Our starting design is a 63-residue minibinder, and it has no well-defined way of sitting on its target, an Hpt domain-containing protein from Thiomicrorhabdus. Every structure and every shift in binding here comes from computation, with nothing measured at the bench.

The target: MHVDIDNLDMLKDIIGEELTDVLNIYMETTPDIILKLQEAVATQSVSTVESQAHTLKGSAANIGANQLSMISAELEQKAKHSDMDSLPGLLSKIETESKAVELALADYIKTF

The starting binder: MSAEFSERQIKLFAGIAEAAYERTGSPLTEEELEEIFDYFEREYPDNPFIRALLEIIKAKLRQ

Modelled complex:
Amino acid sequence: MHVDIDNLDMLKDIIGEELTDVLNIYMETTPDIILKLQEAVATQSVSTVESQAHTLKGSAANIGANQLSMISAELEQKAKHSDMDSLPGLLSKIETESKAVELALADYIKTF
Amino acid sequence: MSAEFSERQIKLFAGIAEAAYERTGSPLTEEELEEIFDYFEREYPDNPFIRALLEIIKAKLRQ
């Protein structure tokens, strides 16, 4: 499962329909993070990879996108230690998983 | 259908659920909930998604 639906349902019980606003913010901001990651990996800017991966890790974790958060954490650590050879493969996994997460969130929003 | 979260994420969600609904027997105190908010603000100070999420949760808890 790309997104933990039970986690989203729990948040919906707490904050109500405002969860839609939170999820829209996630979907509006994540493409910029991915784009910055793509550019930073291509230019070997490890500090930018580290900071953008850290941001994605936090955002993904808080919506229950646990696999995306775990891959982002690994990308952050590899960038922190300047393991440049690992970065393109981890970015590819992030791109695939982030697309699946976005589709799952769009489907979840339809249930409101 | 259990979900696996980090220890800190589990604390955040548990605290939010219990504080917002005035549950008796809640394991989280107001002090523990503030520690969770402080953690996320310190760890992700420039994350616009996390900032928006915390603002909404805090507003709900003050109703």
């Amino acid at each position: 499962m790309h997104v933990d639906i039970d986690n989203l349902d729990m948040l919906k019980d707490i904050i109500g329909e405002e969860l839609t606003d939170v999820l829209n913010i996630y979907m509006e901001t994540t493409p910029d993070i991915i784009l910055k990651l793509q550019e930073a990996v291509a230019t070997q800017s490890v500090s930018t990879v580290e900071s953008q991966a850290h941001t994605l890790k936090g955002s993904a974790a808080n919506i229950g996108a646990n696999q995306l958060s775990m891959i982002s954490a690994e990308l952050e650590q590899k960038a922190k230690h300047s393991d440049m050879d690992s970065l393109p493969g981890l970015l590819s996994k992030i791109e695939t998983e982030s697309k699946a997460v976005e589709l799952a969130l769009a489907d979840y929003i339809k249930t409101f | 259908m259990s979900a696996e979260f980090s220890e800190r994420q589990i604390k955040l969600f548990a605290g939010i659920a219990e504080a917002a609904y005035e549950r008796t027997g809640s394991p989280l105190t107001e002090e523990e909930l503030e520690e969770i908010f402080d953690y996320f603000e310190r760890e992700y100070p420039d994350n616009p998604f996390i900032r928006a999420l915390l603002e909404i949760i805090k507003a709900k808890l003050r109703q």

All edits are in the binder, and target residues are marked as such.

## Round 1

We begin with Leu12Asn + Asn47Ser, at loop positions with no dependable contacts yet. Predicted binding rises sharply, and this becomes the current lead. Asn12 rests on target Ala61 and Asn62, hydrogen-bonding to the Ala61 backbone, while Ser47 hydrogen-bonds to target Ser59. These directional bonds may help fix the binder in place.

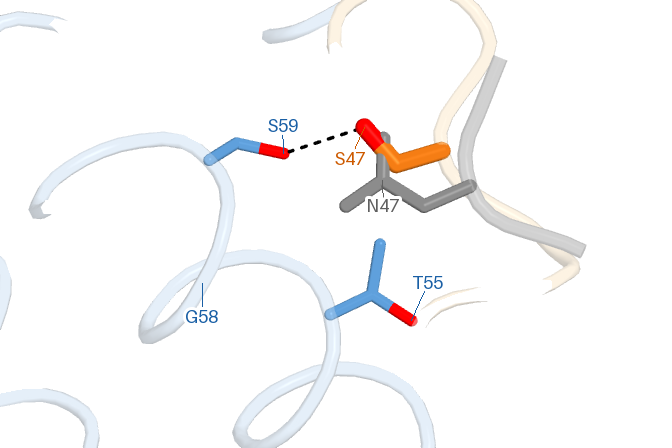
Asn47Ser beside target Thr55, Gly58 and Ser59, with the old side chain gray, the new one orange and the target's residues blue. These views use one predicted model apiece and draw its polar contacts as dashes; the text counts only contacts that most of the models share.

## Round 2

Next is Phe13Leu + Tyr44His. Phe13 touches target Ile14, and its backbone hydrogen-bonds to target Asn62; Tyr44 covers target His54 and Gly58. The computed verdict is much worse. The backbone bond survives, but Leu13 loses Ile14, His44 loses Gly58, and Asn12 lets go of target Ala61. The smaller side chains probably lack the reach.

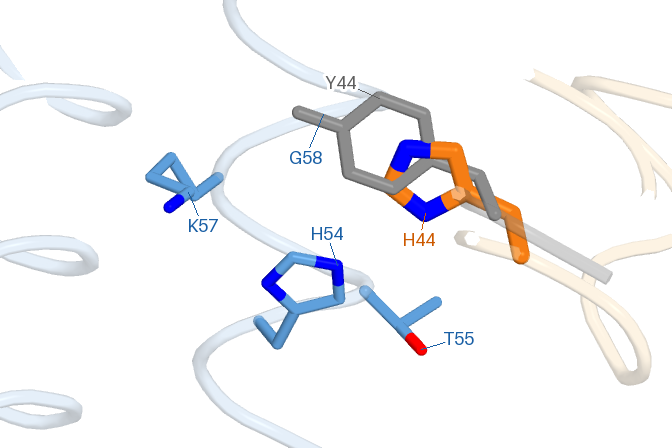
Tyr44His near target His54, Thr55, Lys57 and Gly58.

## Round 3

Now take Phe5Leu + Ser6Thr + Ser26Leu + Ile56Ala. Only Ile56, in helix 3, has steady contacts, with target Ile15, Glu18 and Val22. The complex is likely tighter, so all four edits carry forward. Ala56 keeps just Ile15, and Lys60 loses its salt bridge to target Glu18, but Leu53 gains target Leu11. Less bulk may let the helix settle, though the loop edits could also contribute.

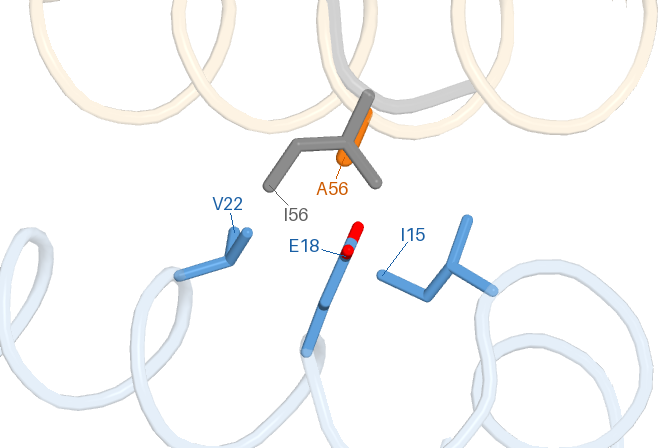
Ile56Ala facing target Ile15, Glu18 and Val22.

## Round 4

We try Ala3Ser + Glu7Arg + Lys11Arg + Ile50Val. The first two positions have no lasting contacts, Lys11 grazes target Ala61 and Asn62, and Ile50 lies against target Gly58 and Ser59. Modelled binding drops steeply. Arg11 behaves like the lysine, while Val50 only brushes target Ser59 and Asn62. Glycine offers no side chain, so valine may be too short to meet it.

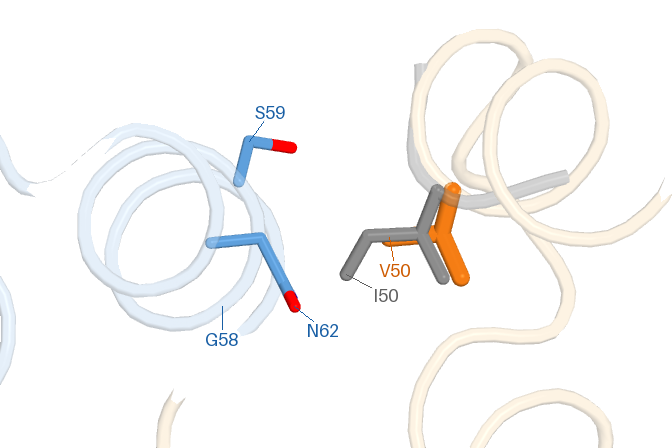
Ile50Val beside target Gly58, Ser59 and Asn62.

## Round 5

Consider Ala14Met + Phe40Ser + Tyr44Gln + Pro48His. On the target, Ala14 touches Met10 and Leu11, Phe40 skims Asn62, Tyr44 covers His54 and Gly58, and Pro48 meets Thr29. The predicted verdict is far worse, with no reliable placement. Crowding at position 14 and the loss of two aromatic rings are both plausible causes.

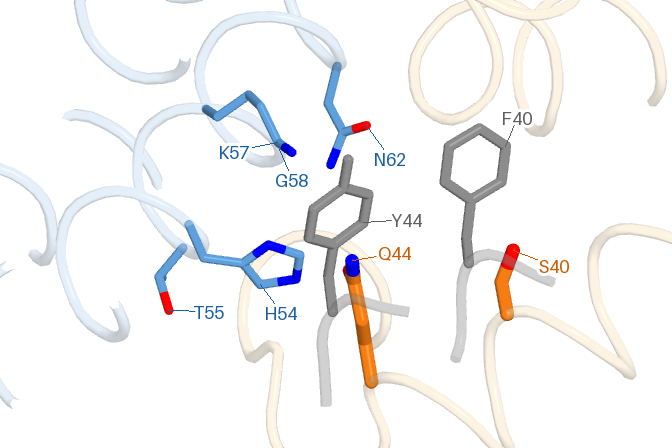
Tyr44Gln and Phe40Ser near target His54, Gly58 and Asn62.

## Round 6

Here we make Glu43Ser + Asp46Leu. Glu43, in helix 2, leans on target His54 and hydrogen-bonds to it through both side chain and backbone; Asp46 grazes target Thr55. The complex is likely much looser, and its pose becomes uncertain. Serine is probably too short to replace glutamate against the histidine.

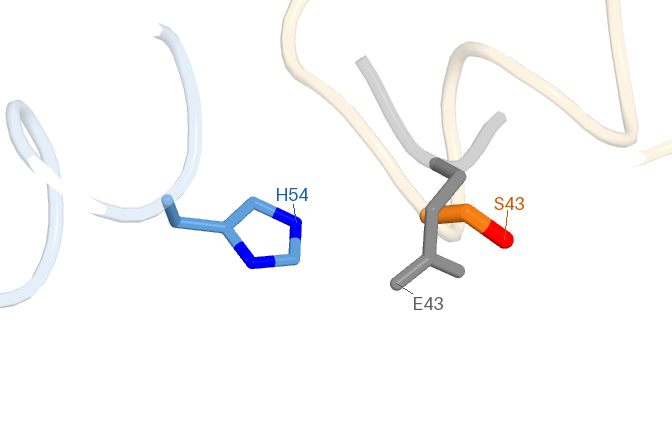
Glu43Ser beside target His54.

## Round 7

We try Ile10Val + Glu18Met + Asp46Phe + Ile50Met. On the target side, Ile10 touches Lys57 and Ser69, Glu18 touches Met10, Asp46 skims Thr55, and Ile50 meets Gly58 and Ser59. Predicted binding holds about steady, and we keep the current lead. Val10 trades Ser69 for target Ala61, Met18 retains Met10, Phe46 has no steady partner, and Met50 moves to target Asn62. Asn12 loses its hydrogen bonds and Leu53 loses target Leu11, so the new packing may offset the losses.

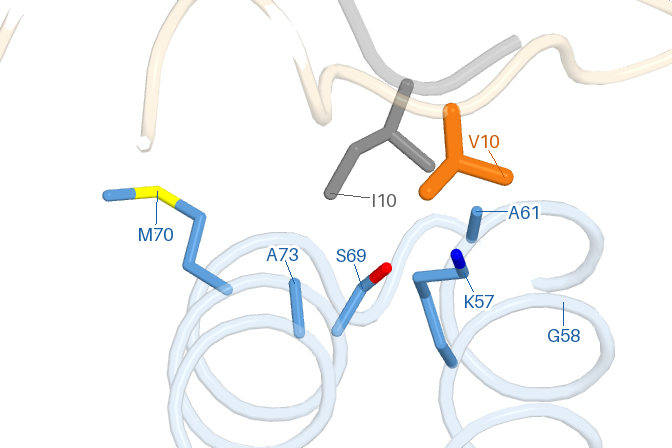
Ile10Val near target Lys57, Ala61 and Ser69.

## Round 8

Next comes Glu43Leu + Ile50Phe + Leu53Gln + Ile57Val. Glu43 holds target His54, and Ile50 meets target Gly58 and Ser59. Leu53 sits among target Leu11, Val22 and Asn62, and Ile57 against target Ile14 and Ile15. The computed verdict is much worse, with no clear pose. Leucine cannot make glutamate's side-chain bond, and polar glutamine probably suits that greasy patch poorly.

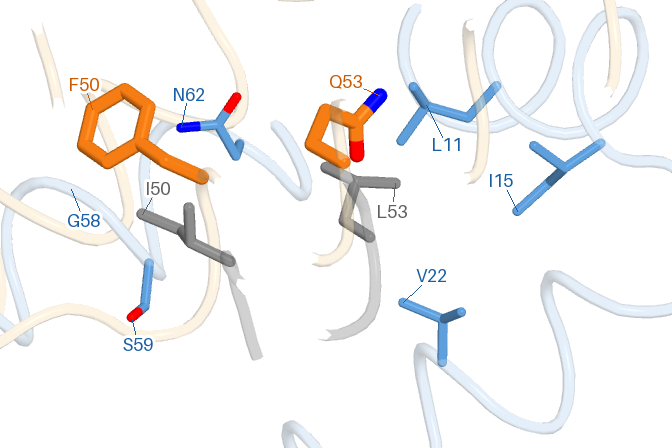
Leu53Gln and Ile50Phe, laid onto the earlier pose, near target Leu11, Val22, Gly58 and Ser59.

## Round 9

Now Phe13Tyr + Tyr44Met + Ala52Leu + Leu53Met. The original residues touch, respectively, target Ile14 and Asn62; His54 and Gly58; Ile25; and Leu11, Val22 and Asn62. The complex is likely far looser than with the current lead, and no placement is convincing. The replacements are largely hydrophobic, which suggests that shape matters too.

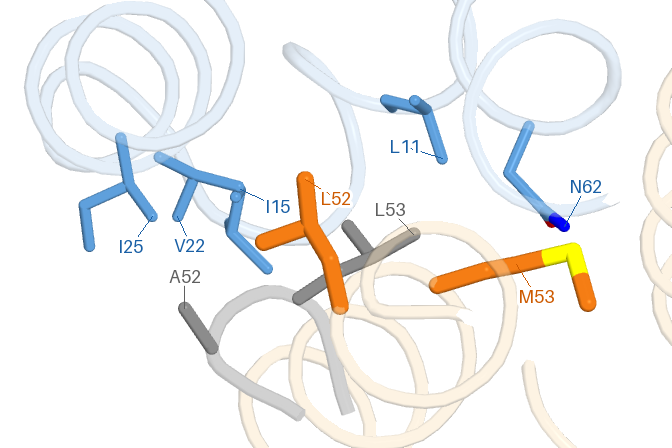
Leu53Met and Ala52Leu, laid onto the earlier pose, near target Leu11, Val22 and Ile25.

## Round 10

We try Lys11Phe + Asn12Gln. Lys11 skims target Ala61 and Asn62, while Asn12 rests on both and hydrogen-bonds to target Asn7 and the Ala61 backbone. Modelled binding falls sharply. The binder shifts, neither new residue finds a steady partner, and Phe13 and Ala14 lose contacts too. This loop may have little room for larger side chains.

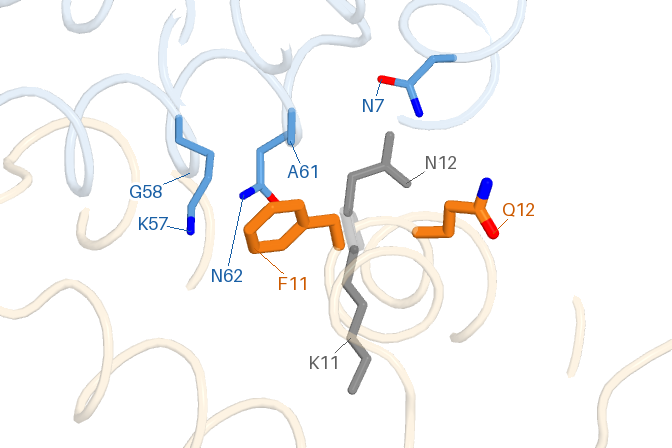
Asn12Gln and Lys11Phe near target Asn7, Ala61 and Asn62.

## Round 11

Take Ala52Ile + Lys60Asn, in helix 3, where Ala52 touches target Ile25 and Lys60 touches target Ile15. The predicted verdict is much worse. Both contacts remain, and Asn60 even adds target Ile14 and a hydrogen bond to target Glu18. Leu53 loses target Leu11, perhaps through added bulk next door, but the contacts hardly explain so large a drop.

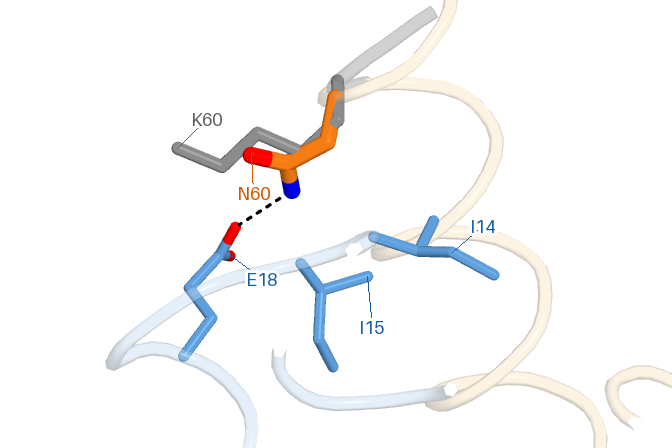
Lys60Asn beside target Ile14, Ile15 and Glu18.

## Round 12

Next is Phe49Trp + Lys60Ile. Phe49 nestles among target Val22, Tyr26, Ser59, Asn62 and Ile63, and Lys60 lies on target Ile15. The complex is likely much looser, with no dependable pose. Tryptophan may overfill the phenylalanine's pocket, though the other edit could share the blame.

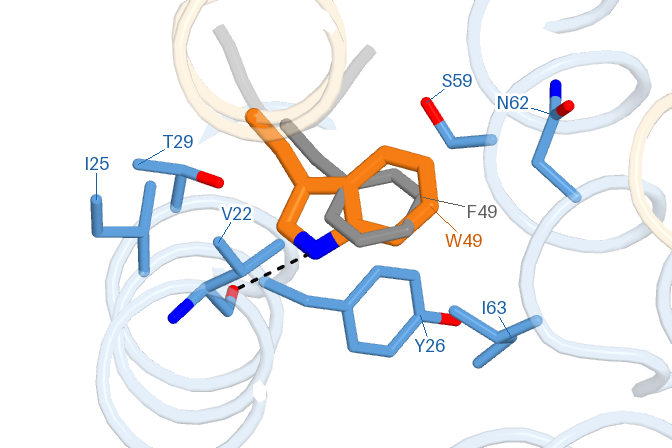
Phe49Trp among target Val22, Tyr26, Ser59, Asn62 and Ile63.

## Round 13

We try Gly15Met + Glu43Leu + Pro48Ser + Phe49Val. Gly15 grazes target Asn7, Glu43 holds target His54, Pro48 meets target Thr29, and Phe49 fills its pocket. Predicted binding drops steeply, and the placement becomes unclear. Valine probably leaves a cavity, and leucine again removes a hydrogen-bonding side chain.

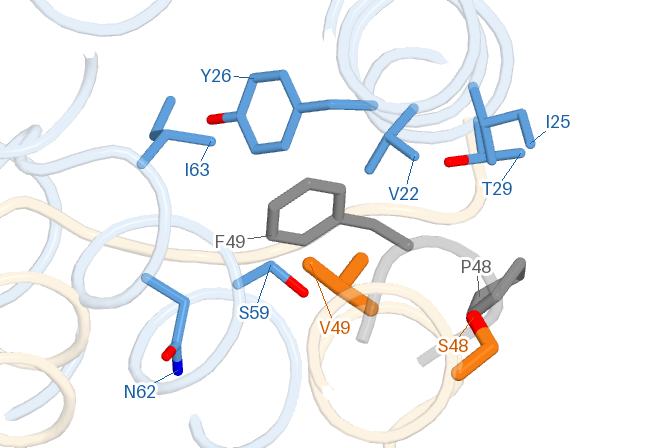
Phe49Val and Pro48Ser, laid onto the earlier pose, near target Val22, Tyr26, Thr29 and Ile63.

## Round 14

Now Asn12Ser + Ala20Ser. Asn12 hydrogen-bonds to target Asn7 and Ala61, while Ala20, in helix 1, has no steady partner. The computed verdict is better, and this becomes the current lead. Ser12 gives up those bonds but still rests on target Ala61 and Asn62; Ser20 makes no lasting contact. A smaller residue may fit the loop more comfortably, though the contacts don't explain the gain.

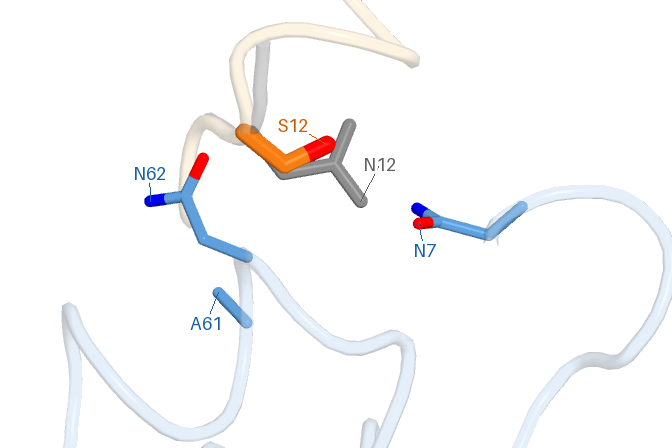
Asn12Ser near target Asn7, Ala61 and Asn62.

## Round 15

Consider Glu43Ala + Ser47Thr + Ile50Leu + Leu53Phe. On the target, Glu43 bonds to His54, Ser47 bonds to Ser59, Ile50 meets Gly58 and Ser59, and Leu53 touches Leu11, Val22 and Asn62. The complex is likely far looser, with no settled pose. Alanine cannot supply glutamate's side-chain bond, and the other edits may disturb a close fit.

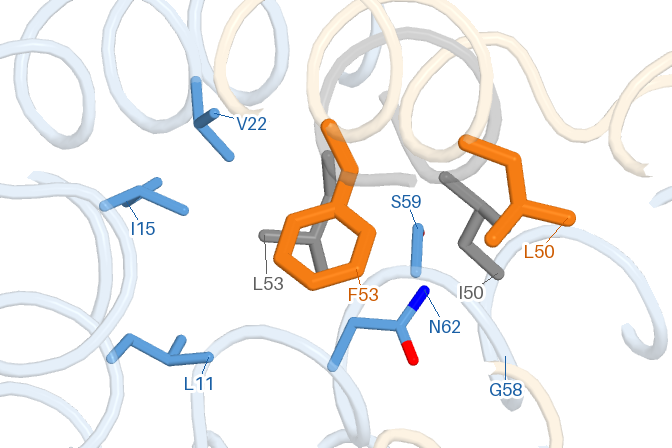
Leu53Phe and Ile50Leu near target Leu11, Val22, Gly58 and Ser59.

## Round 16

We try Ser12Asn + Ala19Gly. Ser12 lies on target Ala61 and Asn62, and Ala19 has no steady contact. Modelled binding falls sharply. Asn12 finds no partner, and Phe13 loses target Ile14 and Asn62, although Ile10 picks up Asn62. Asparagine worked here earlier, so glycine loosening helix 1 is a reasonable suspect.

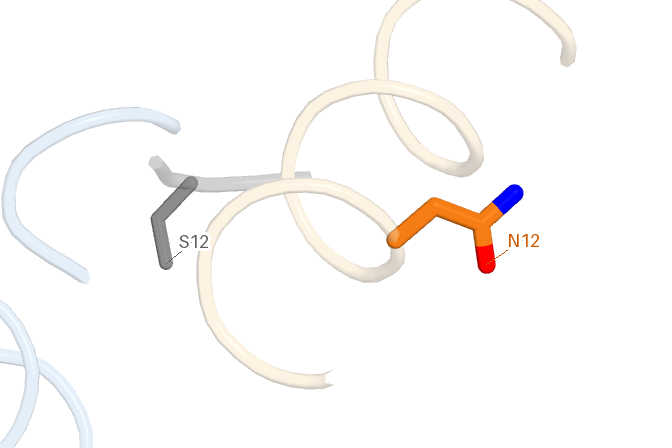
Ser12Asn, with the old binder laid onto the new pose and no target residue close enough to draw.

## Round 17

Next, Glu18Lys + Phe49Arg. Glu18 touches target Met10, and Phe49 occupies the pocket lined by target Val22, Tyr26 and Ile63. The predicted verdict is far worse, without a trustworthy pose. Burying arginine's charge in that largely nonpolar pocket is probably costly.

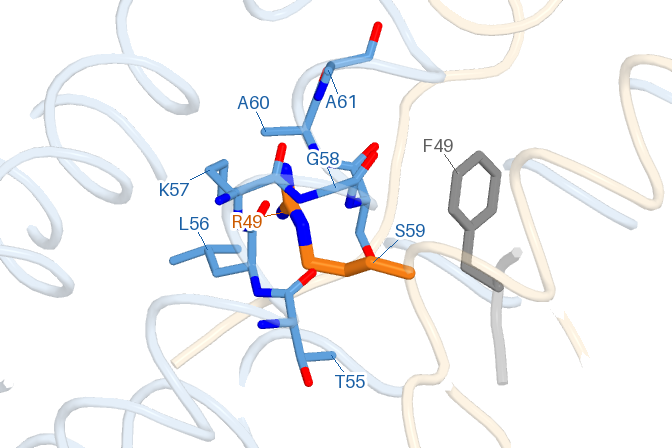
Phe49Arg, laid onto the earlier pose, near target Thr55, Gly58, Ser59 and Ala61.

## Round 18

Take Ser12Asn + Phe49Ala, with Ser12 resting on target Ala61 and Asn62 and Phe49 in its pocket. The complex is likely much looser. The binder moves, Ala49 reaches only target Tyr26, Asn12 has no steady partner, and Phe13 and Ser47 lose their hydrogen bonds. An emptied pocket may let the interface slide.

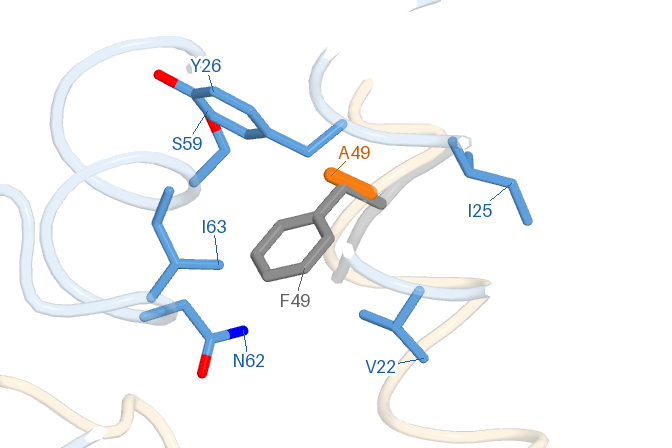
Phe49Ala among target Val22, Tyr26, Ser59, Asn62 and Ile63.

## Round 19

We try Phe49Leu + Ile57Arg. Phe49 fills its pocket, and Ile57 lies against target Ile14 and Ile15. Predicted binding drops steeply. Leu49 keeps the pocket contacts except target Asn62, Arg57 finds no steady partner, and Ile50 leaves target Gly58 and Ser59. New contacts from Ala52 and Lys60 apparently cannot compensate. Arginine is probably a poor match for the target's isoleucines.

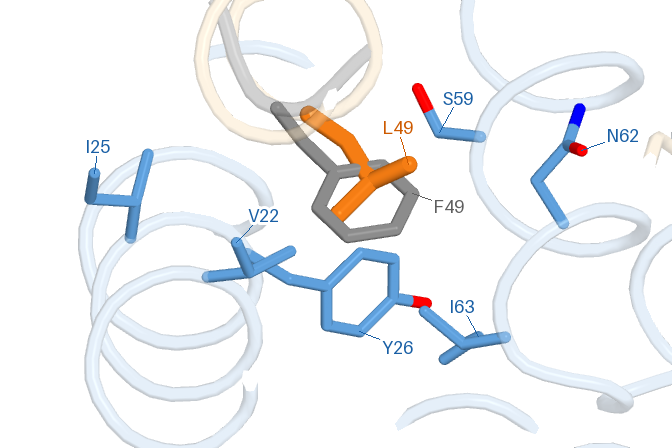
Phe49Leu among target Val22, Tyr26, Ser59, Asn62 and Ile63.

## The design we end with

The best design comes from round 14, with a confidently modelled interface and far better predicted binding than the start. It carries Phe5Leu + Ser6Thr + Leu12Ser + Ala20Ser + Ser26Leu + Asn47Ser + Ile56Ala.

Its sequence: MSAELTERQIKSFAGIAEASYERTGLPLTEEELEEIFDYFEREYPDSPFIRALLEAIKAKLRQ

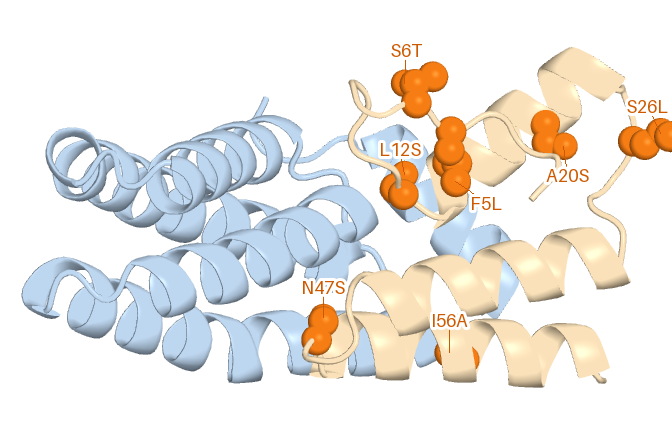
The final complex, with the target pale blue, the binder pale orange and side chains that differ from the start as orange spheres.

So what does this target want? Edits always came in groups, so each preference is an inference.

The predictions favor a closely fitted hydrophobic face on helix 3: Phe49 in the pocket of target Val22, Tyr26 and Ile63, Leu53 against target Leu11 and Val22, and Ile57 on target Ile14 and Ile15. Ile50 suits target Gly58 and Ser59, although methionine is tolerated in one combination. Small alanines are favored at 52 and 56.

Around that face, they favor Glu43 hydrogen-bonding to target His54, Tyr44 covering target His54 and Gly58, and Ser47 bonding to target Ser59. In the binder's first stretch, they favor a small polar residue at 12, against target Ala61 and Asn62, and Phe13 reaching target Ile14.

They weigh against resizing Phe49, putting charged or polar residues at 49, 53 or 57, replacing Glu43, and enlarging the loop at 11 and 12. An extra hydrogen bond is no guarantee of better predicted binding, and the fit as a whole appears to matter more.